Researcher: A glutamate on one helix of the target, a GAF domain-containing protein from the FCB group of bacteria, sits against the backbone of a nanobody loop.

The target sequence is: MAEKPMYREMMTDLERTVSEGGTAEEVLKAVCDYLCREHPECDWAGYYLVDPSAEGELFLGPYAGAPTEHDRIRFGEGVCGQAASGLKTFLVDDVAEEDNYLSCSPEVRSEIVVPVFHEGVLAGEIDLDSHHISGFGPEDGEFLEWLAGLTAEFADRARKGEGGS

The starting nanobody is: QVQLQESGGGLVQAGGSLRLSCAASGRSFSDYSMGWFRQAPGKEREFVAAVGAWLGLTYNADSVKGRFTISRDNAKNTVSLQMNSLKPEDTAVYYCAARESFIRVVSLYDYWGQGTQVTVSS

A model of the two together, with the target as the first chain:
Amino acid sequence: MAEKPMYREMMTDLERTVSEGGTAEEVLKAVCDYLCREHPECDWAGYYLVDPSAEGELFLGPYAGAPTEHDRIRFGEGVCGQAASGLKTFLVDDVAEEDNYLSCSPEVRSEIVVPVFHEGVLAGEIDLDSHHISGFGPEDGEFLEWLAGLTAEFADRARKGEGGS
Amino acid sequence: QVQLQESGGGLVQAGGSLRLSCAASGRSFSDYSMGWFRQAPGKEREFVAAVGAWLGLTYNADSVKGRFTISRDNAKNTVSLQMNSLKPEDTAVYYCAARESFIRVVSLYDYWGQGTQVTVSS
């Protein structure tokens, strides 16, 4: 109950952020910056985008938080790769208990990954990390699926190279 | 696991209204996202509306926006679809469906009702 006002406020702010425009990359970056600033558990937020020229691969798009070594991820590899191959949201309460986990940094303890579909096609994923075990809950999954819908067009444009189009 | 039973279908004139209801039995209804789908003769099953389990966010297909409203009542284990301004193209069998939280989803929708017929005459 108390959590719903927080999500409603974030949804309002994110709708404004997206409507204020910019390039697709700038919009996605602003979304990631917002999440890390306003979500109390979000220590890292980013979009992994489906490479249109290399089927079965994701590349790191806009993000906020510490740099990561994982700038490309294959489908099936790690939590993000499993979300991409399974076409579903993954909530990981404790990364130490995951056999198929790509460690970004020793501080990351929990993760949520939500697929982004544009017109029925996987365009990418939203990936959030927390330094706390069980940093995310099922309400974050519902919220991020909403955000995935809000930003789907931008993820599709960003992965295709927005420039001359 | 959950079992779903739709009700409220019938024959209605174009421009009219119907309210579909879906009763869920079984444990943990409040943990399921609920949806309505429909299938017209000779067509694939299509999404109509959905409501989330945790925040209660609602979604509508473009073809029904402004006319249909999904709602849920966790105390009564029901989900409803209020259908206004009905058109002949809304004629279909309407199915209630449930999926576990998308967080641990193994498949898109795990449980389905048997359907209720809605027929909209011109």

Numbering runs sequentially along each chain, without an antibody scheme. How do the two meet?

Modeller: Every structure and binding effect here is computed, not measured. That glutamate is the target's E142, which hydrogen-bonds to the CDR2 backbone from A53 through L57. Binder W54 rests on target P138 and E139, L55 on Y7, E139, E142 and F143, and L57 on M11, E142 and W146. In CDR3, R99 forms a salt bridge with target E145, F102 lies against G141 and E142, and I103 against L91.

Researcher: Each trial alters the incumbent, the best binder so far. What comes of L57→G with F102→T?

Modeller: Predicted binding is much weaker. The model cannot place this variant reliably, so its contacts are unknown. Losing both the leucine against target M11 and W146 and the ring against G141 and E142 probably leaves too little buried surface. The start remains the incumbent.

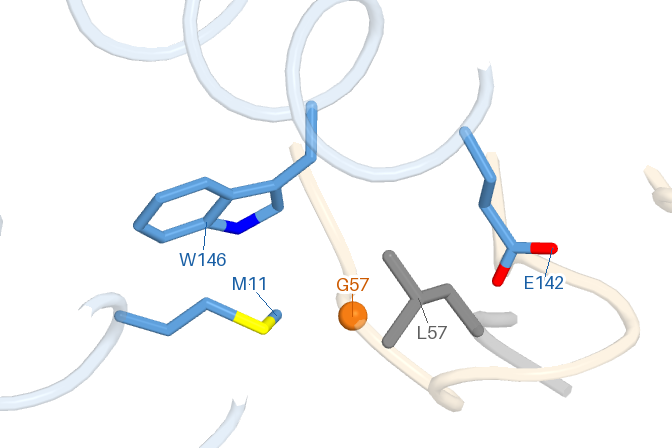
L57→G is shown with target M11, E142 and W146, the old side chain in gray, the new in orange and the target's residues in blue. Only one of the repeated predictions is pictured each time, with dashes for its possible hydrogen bonds; the discussion ignores those that don't recur across predictions.

Researcher: What about G52→A in CDR2 with S101→K in CDR3?

Modeller: It is inferior by the score, and neither replacement is kept. A52 presses on target E142, which glycine only grazed, and K101 brushes P138. Binder W54 and F102 gain contacts, but G56 and L57 lose their backbone hydrogen bonds to E142. The added methyl may crowd the glutamate.

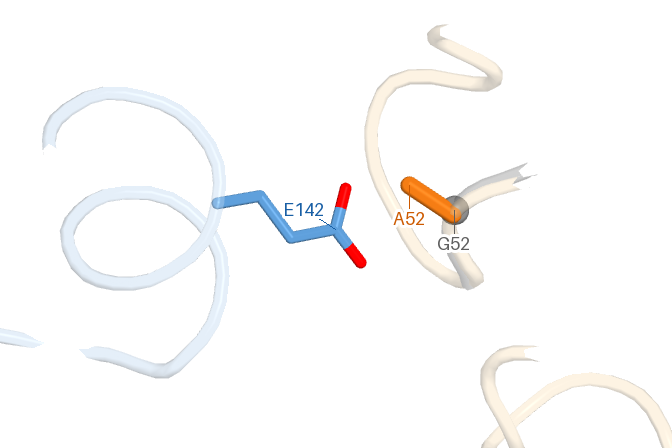
G52→A is shown beside target E142.

Researcher: And D31→T in CDR1 with L57→I?

Modeller: This pair is predicted to boost binding and becomes the incumbent. Position 31 has no stable contact before or after, while I57 keeps leucine's contacts with target M11, E142 and W146. The pose shifts, breaking the binder's R99 salt bridge and parting I103 from target L91. Isoleucine branches nearer the backbone and may steady the loop, but the contacts do not explain the gain.

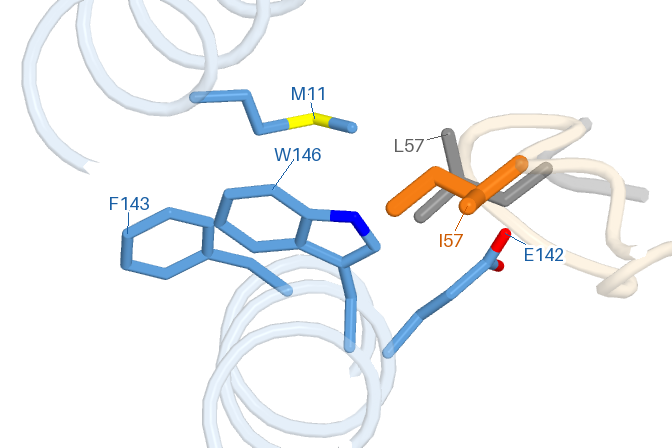
L57→I is shown with target M11, E142, F143 and W146.

Researcher: How does L55→R with I57→Y fare?

Modeller: It is far less likely to bind, by the model, and is dropped. No dependable pose emerges. The old aliphatic side chains covered target Y7, M11, F143 and W146, a largely nonpolar patch that plausibly suits neither a charge nor a bulky ring.

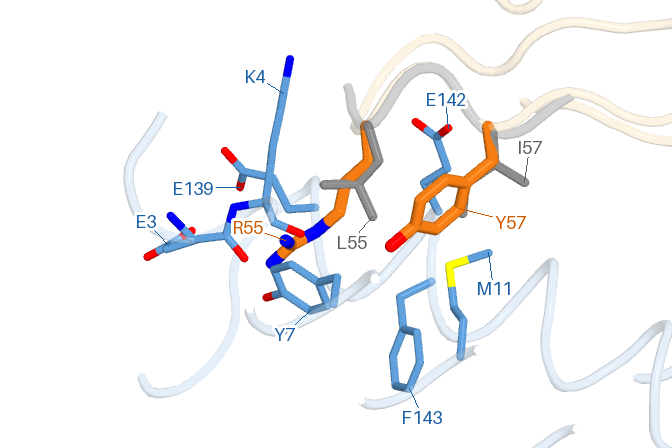
L55→R and I57→Y are laid onto the earlier design's pose, with target residues including Y7, M11, E142 and F143.

Researcher: Suppose the replacements are W54→L and F102→S.

Modeller: Predicted binding is weaker, so the incumbent stands. L54 keeps tryptophan's contacts with target P138, E139 and E142, but S102 gives up the ring's packing on G141, E142 and E145. In a shifted pose, binder R99 and R104 form salt bridges with target E145 and D93, and V105 meets K88. These apparently do not make up for the lost aromatic surface.

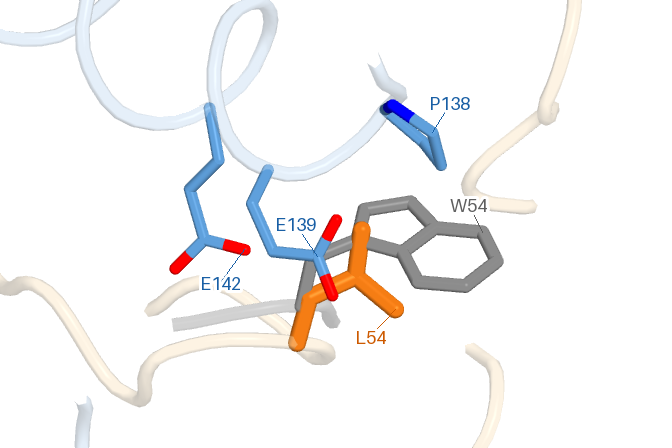
W54→L is shown with target P138, E139 and E142.

Researcher: What happens with L55→H and R104→N?

Modeller: The variant is predicted to bind more weakly and is set aside. H55 retains leucine's neighbours and adds a hydrogen bond to the target's E139 backbone. N104 loses arginine's faint touch on target E145 and G149, while binder V105 reaches F117. The likelier cost is that binder G56 and I57 no longer hydrogen-bond to E142.

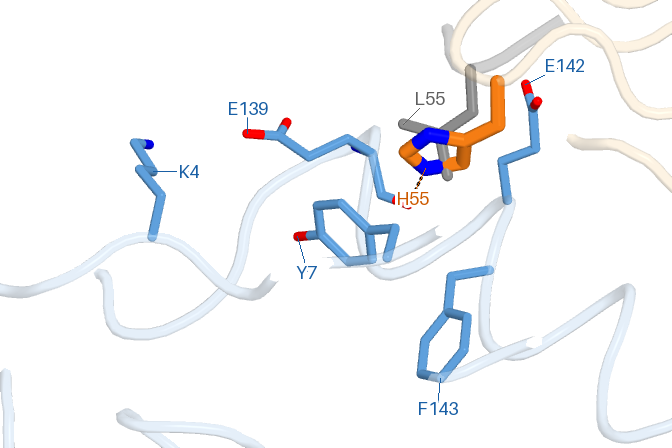
L55→H is shown with target K4, Y7, E139, E142 and F143.

Researcher: And I103→N with V106→I, both in CDR3?

Modeller: This design is superior by the score and takes over as incumbent. I103 had lain against target F117, its backbone bonded to E145, whereas N103 only skims K88 and T89. I106 lightly touches target L87 and T89, where valine had no lasting contact. Binder R99 regains its salt bridge with E145, and F102 reaches P138. The benefit may come from the loop resettling, and neither replacement can take sole credit.

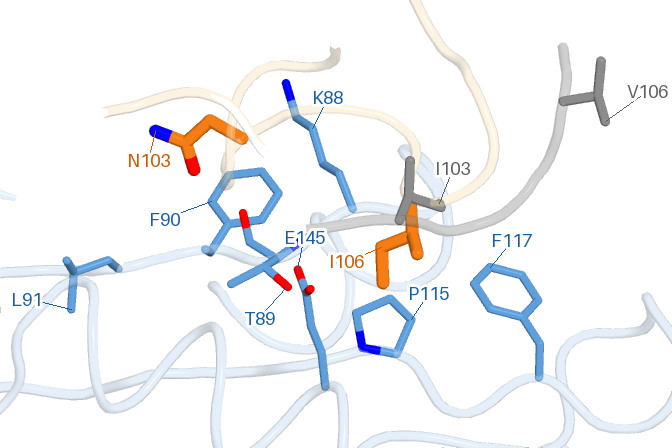
I103→N and V106→I are shown with the old binder laid onto the new pose, near target residues including K88, T89, F117 and E145.

Researcher: What does I57→L with S101→K do?

Modeller: It is predicted to diminish binding sharply, and both are discarded. L57 touches the same target residues as isoleucine, and position 101 stays clear of the target, so the contacts offer no explanation. A preference for isoleucine would fit, but K101 also appears in an earlier losing pair and could be responsible.

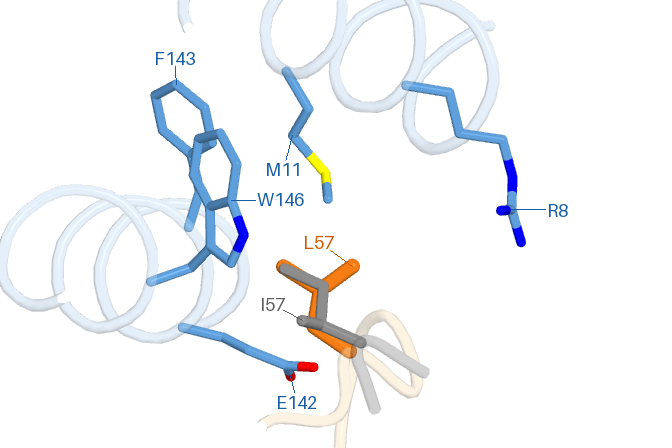
I57→L is shown with target R8, M11, E142, F143 and W146.

Researcher: How about G56→D with I57→A?

Modeller: By the score it is far inferior, and the incumbent holds. D56 keeps its backbone bond to target E142 and adds a salt bridge with K4. A57 still touches E142 and W146 but falls short of M11. An exposed salt bridge probably repays little of that lost packing, and aspartate may strain a turn that glycine makes easily.

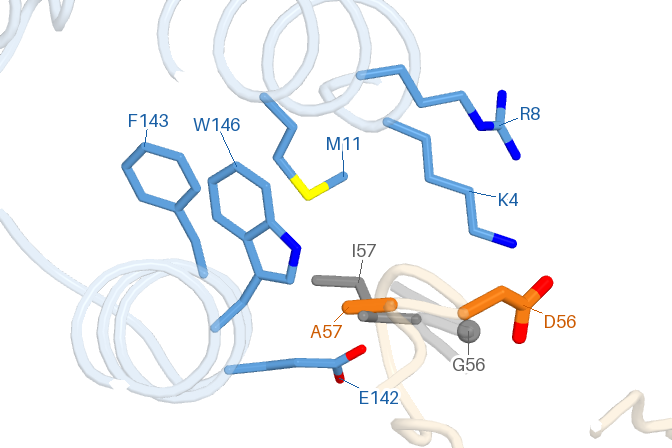
I57→A and G56→D are shown with target residues including K4, M11, E142 and W146.

Researcher: Take L55→F with N103→T.

Modeller: Predicted binding is much weaker, so neither stays. F55 adds target M11 to leucine's contacts, and T103 loses asparagine's light touch on K88 and T89. As with histidine at 55, binder G56 and I57 lose their backbone bonds to E142. A ring here may lever the loop away from the glutamate.

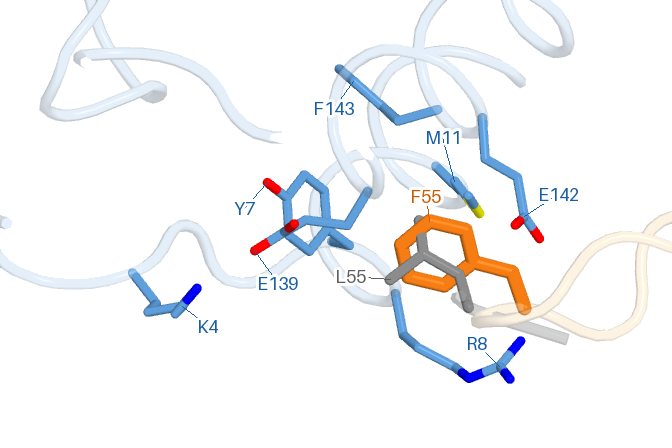
L55→F is shown with target residues including Y7, M11, E139, E142 and F143.

Researcher: What of I57→K with Y59→F in CDR2?

Modeller: The model rates it much less likely to bind, and it goes no further. In the incumbent, both I57 and Y59 lean on target W146, but the variant has no trustworthy pose. A charge beside M11 and W146 seems the larger disturbance, though the missing tyrosine hydroxyl may matter too.

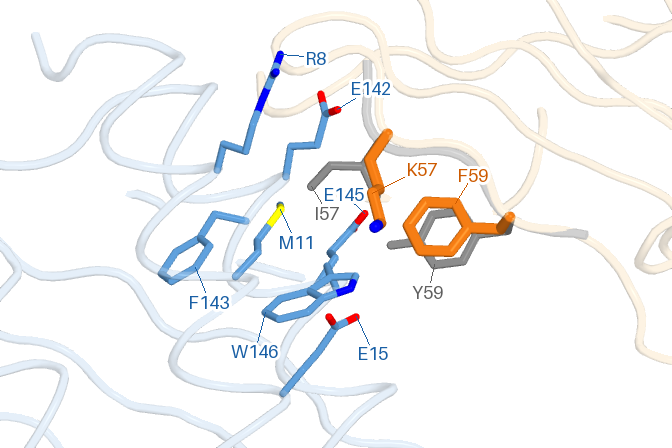
I57→K and Y59→F are shown with target residues including M11, E15, E142 and W146.

Researcher: And R99→G with R104→D in CDR3?

Modeller: The variant is predicted to bind more tightly and becomes the incumbent. G99 gives up the salt bridge with target E145, and D104 loses arginine's glancing contact with K88. The pose shifts: binder F102 leaves target T89 and P138 and gains W146, while V105 and L108 settle on F117. The replacements may act indirectly, letting CDR3 cover these aromatic side chains.

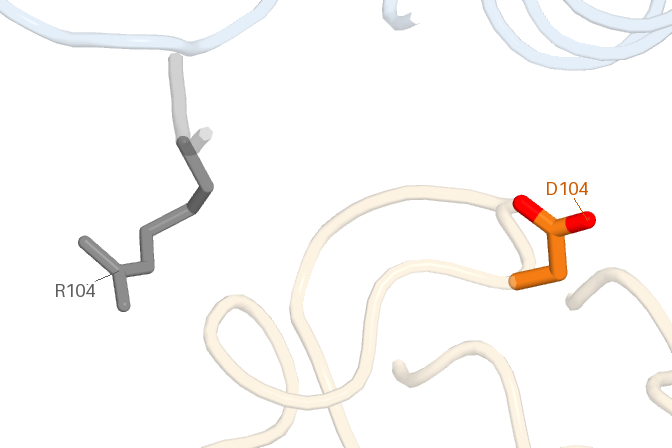
R104→D is shown with the old binder laid onto the new pose and no target residue near enough to draw.

Researcher: What follows from G52→D with A53→S?

Modeller: Predicted binding is far weaker, and the incumbent is unchanged. The model finds no convincing placement. G52 lay just beside target E142, to which A53's backbone was bonded, so an aspartate could both crowd and repel the glutamate. The serine's share is unknown.

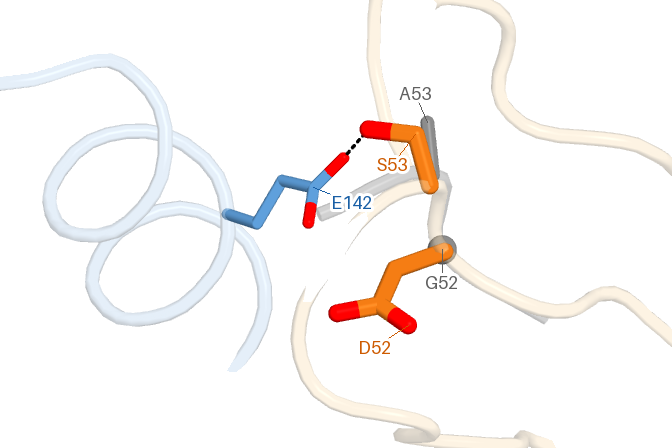
A53→S and G52→D are shown beside target E142.

Researcher: How does L55→M with I57→Y compare?

Modeller: It is greatly inferior by the score and is not kept. Both positions retain their backbone bonds to target E142, but M55 loses F143, and Y57 picks up F143 while losing W146. Hydrophobic character alone seems insufficient here, and shape probably matters too.

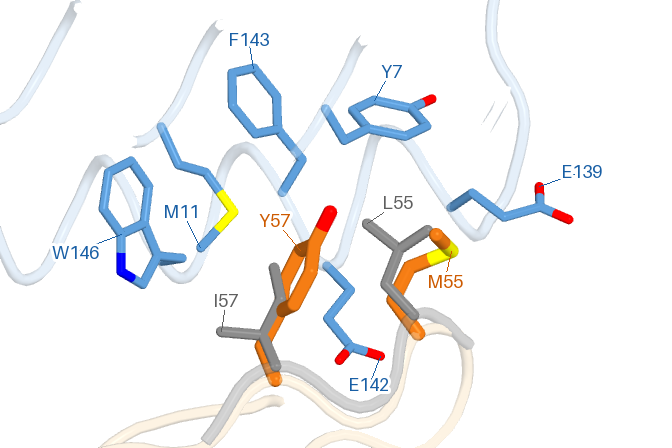
L55→M and I57→Y are shown with target Y7, M11, E139, E142, F143 and W146.

Researcher: What about S101→H with F102→Y?

Modeller: Together they are predicted to diminish binding, so the incumbent stays. H101 lies against target T89 and E145 and hydrogen-bonds to E145, which serine merely brushed. Y102 preserves phenylalanine's contacts with E142, E145 and W146. The contacts do not account for the decline, although stripping water from the added polar groups could be costly.

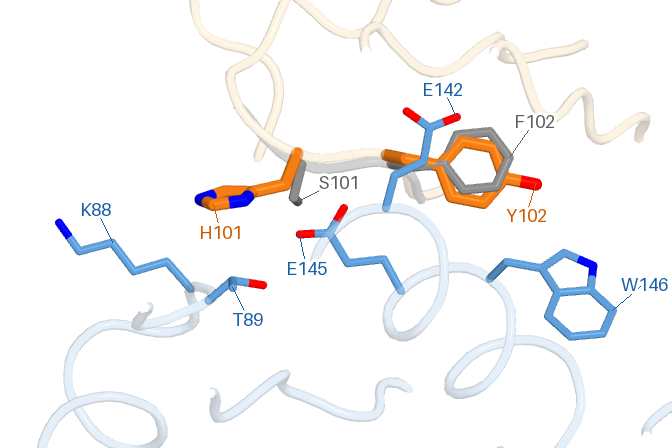
F102→Y and S101→H are shown with target K88, T89, E142, E145 and W146.

Researcher: And G52→K with G56→D?

Modeller: This variant is much less likely to bind, by the model, and is dropped. K52 presses on target E142, and D56 forms salt bridges with K4 and R8, but binder positions 56 and 57 lose their backbone bonds to E142. As the pose shifts, binder F102 trades W146 for T89, P138 and G141, and L108 leaves F117. The charge pairs appear to come at the expense of the loops' fit.

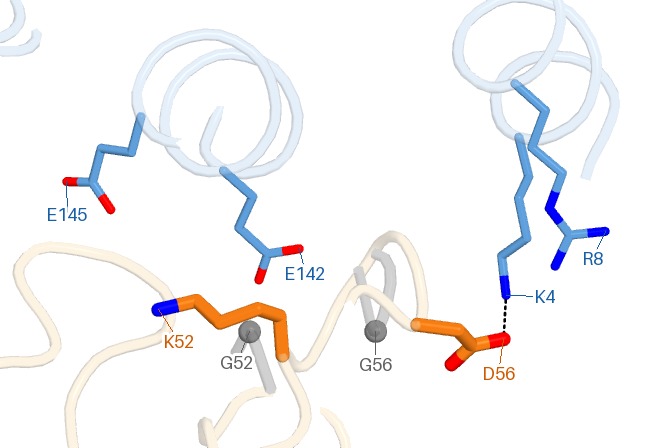
G56→D and G52→K are shown with target K4, R8, E142 and E145.

Researcher: Which design is best overall?

Modeller: The incumbent carrying D31→T, L57→I, R99→G, I103→N, R104→D and V106→I. Its predicted binding is far stronger than the start's, and the model is confident in its interface.

Its sequence is: QVQLQESGGGLVQAGGSLRLSCAASGRSFSTYSMGWFRQAPGKEREFVAAVGAWLGITYNADSVKGRFTISRDNAKNTVSLQMNSLKPEDTAVYYCAAGESFNDVISLYDYWGQGTQVTVSS

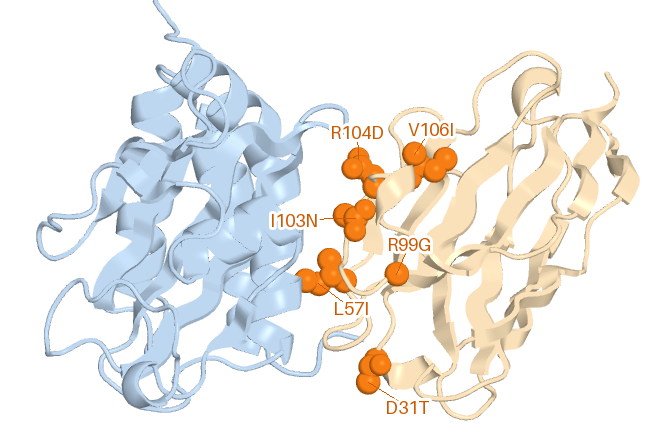
The whole final complex is shown with the target in pale blue, the binder in pale orange and the side chains that differ from the start as orange spheres.

Researcher: What does this target want from a binder?

Modeller: The predictions favor a CDR2 backbone that cradles target E142 from binder positions 53 to 57, with glycines at 52 and 56. They favor tryptophan at 54 over target P138 and E139, leucine at 55 against Y7 and F143, and isoleucine at 57 against M11 and W146. In CDR3, they favor phenylalanine at 102 across target E142, E145 and W146, with aliphatic V105 and L108 on F117.

They disfavor side chains at 52, rings or charges at 55 and 57, and shrinking 57 or 102. Because the replacements come in pairs, each preference is an inference. Added salt bridges do not rescue the variants that gain them, so the predictions favor preserving the backbone grip on E142 and the close nonpolar packing around it.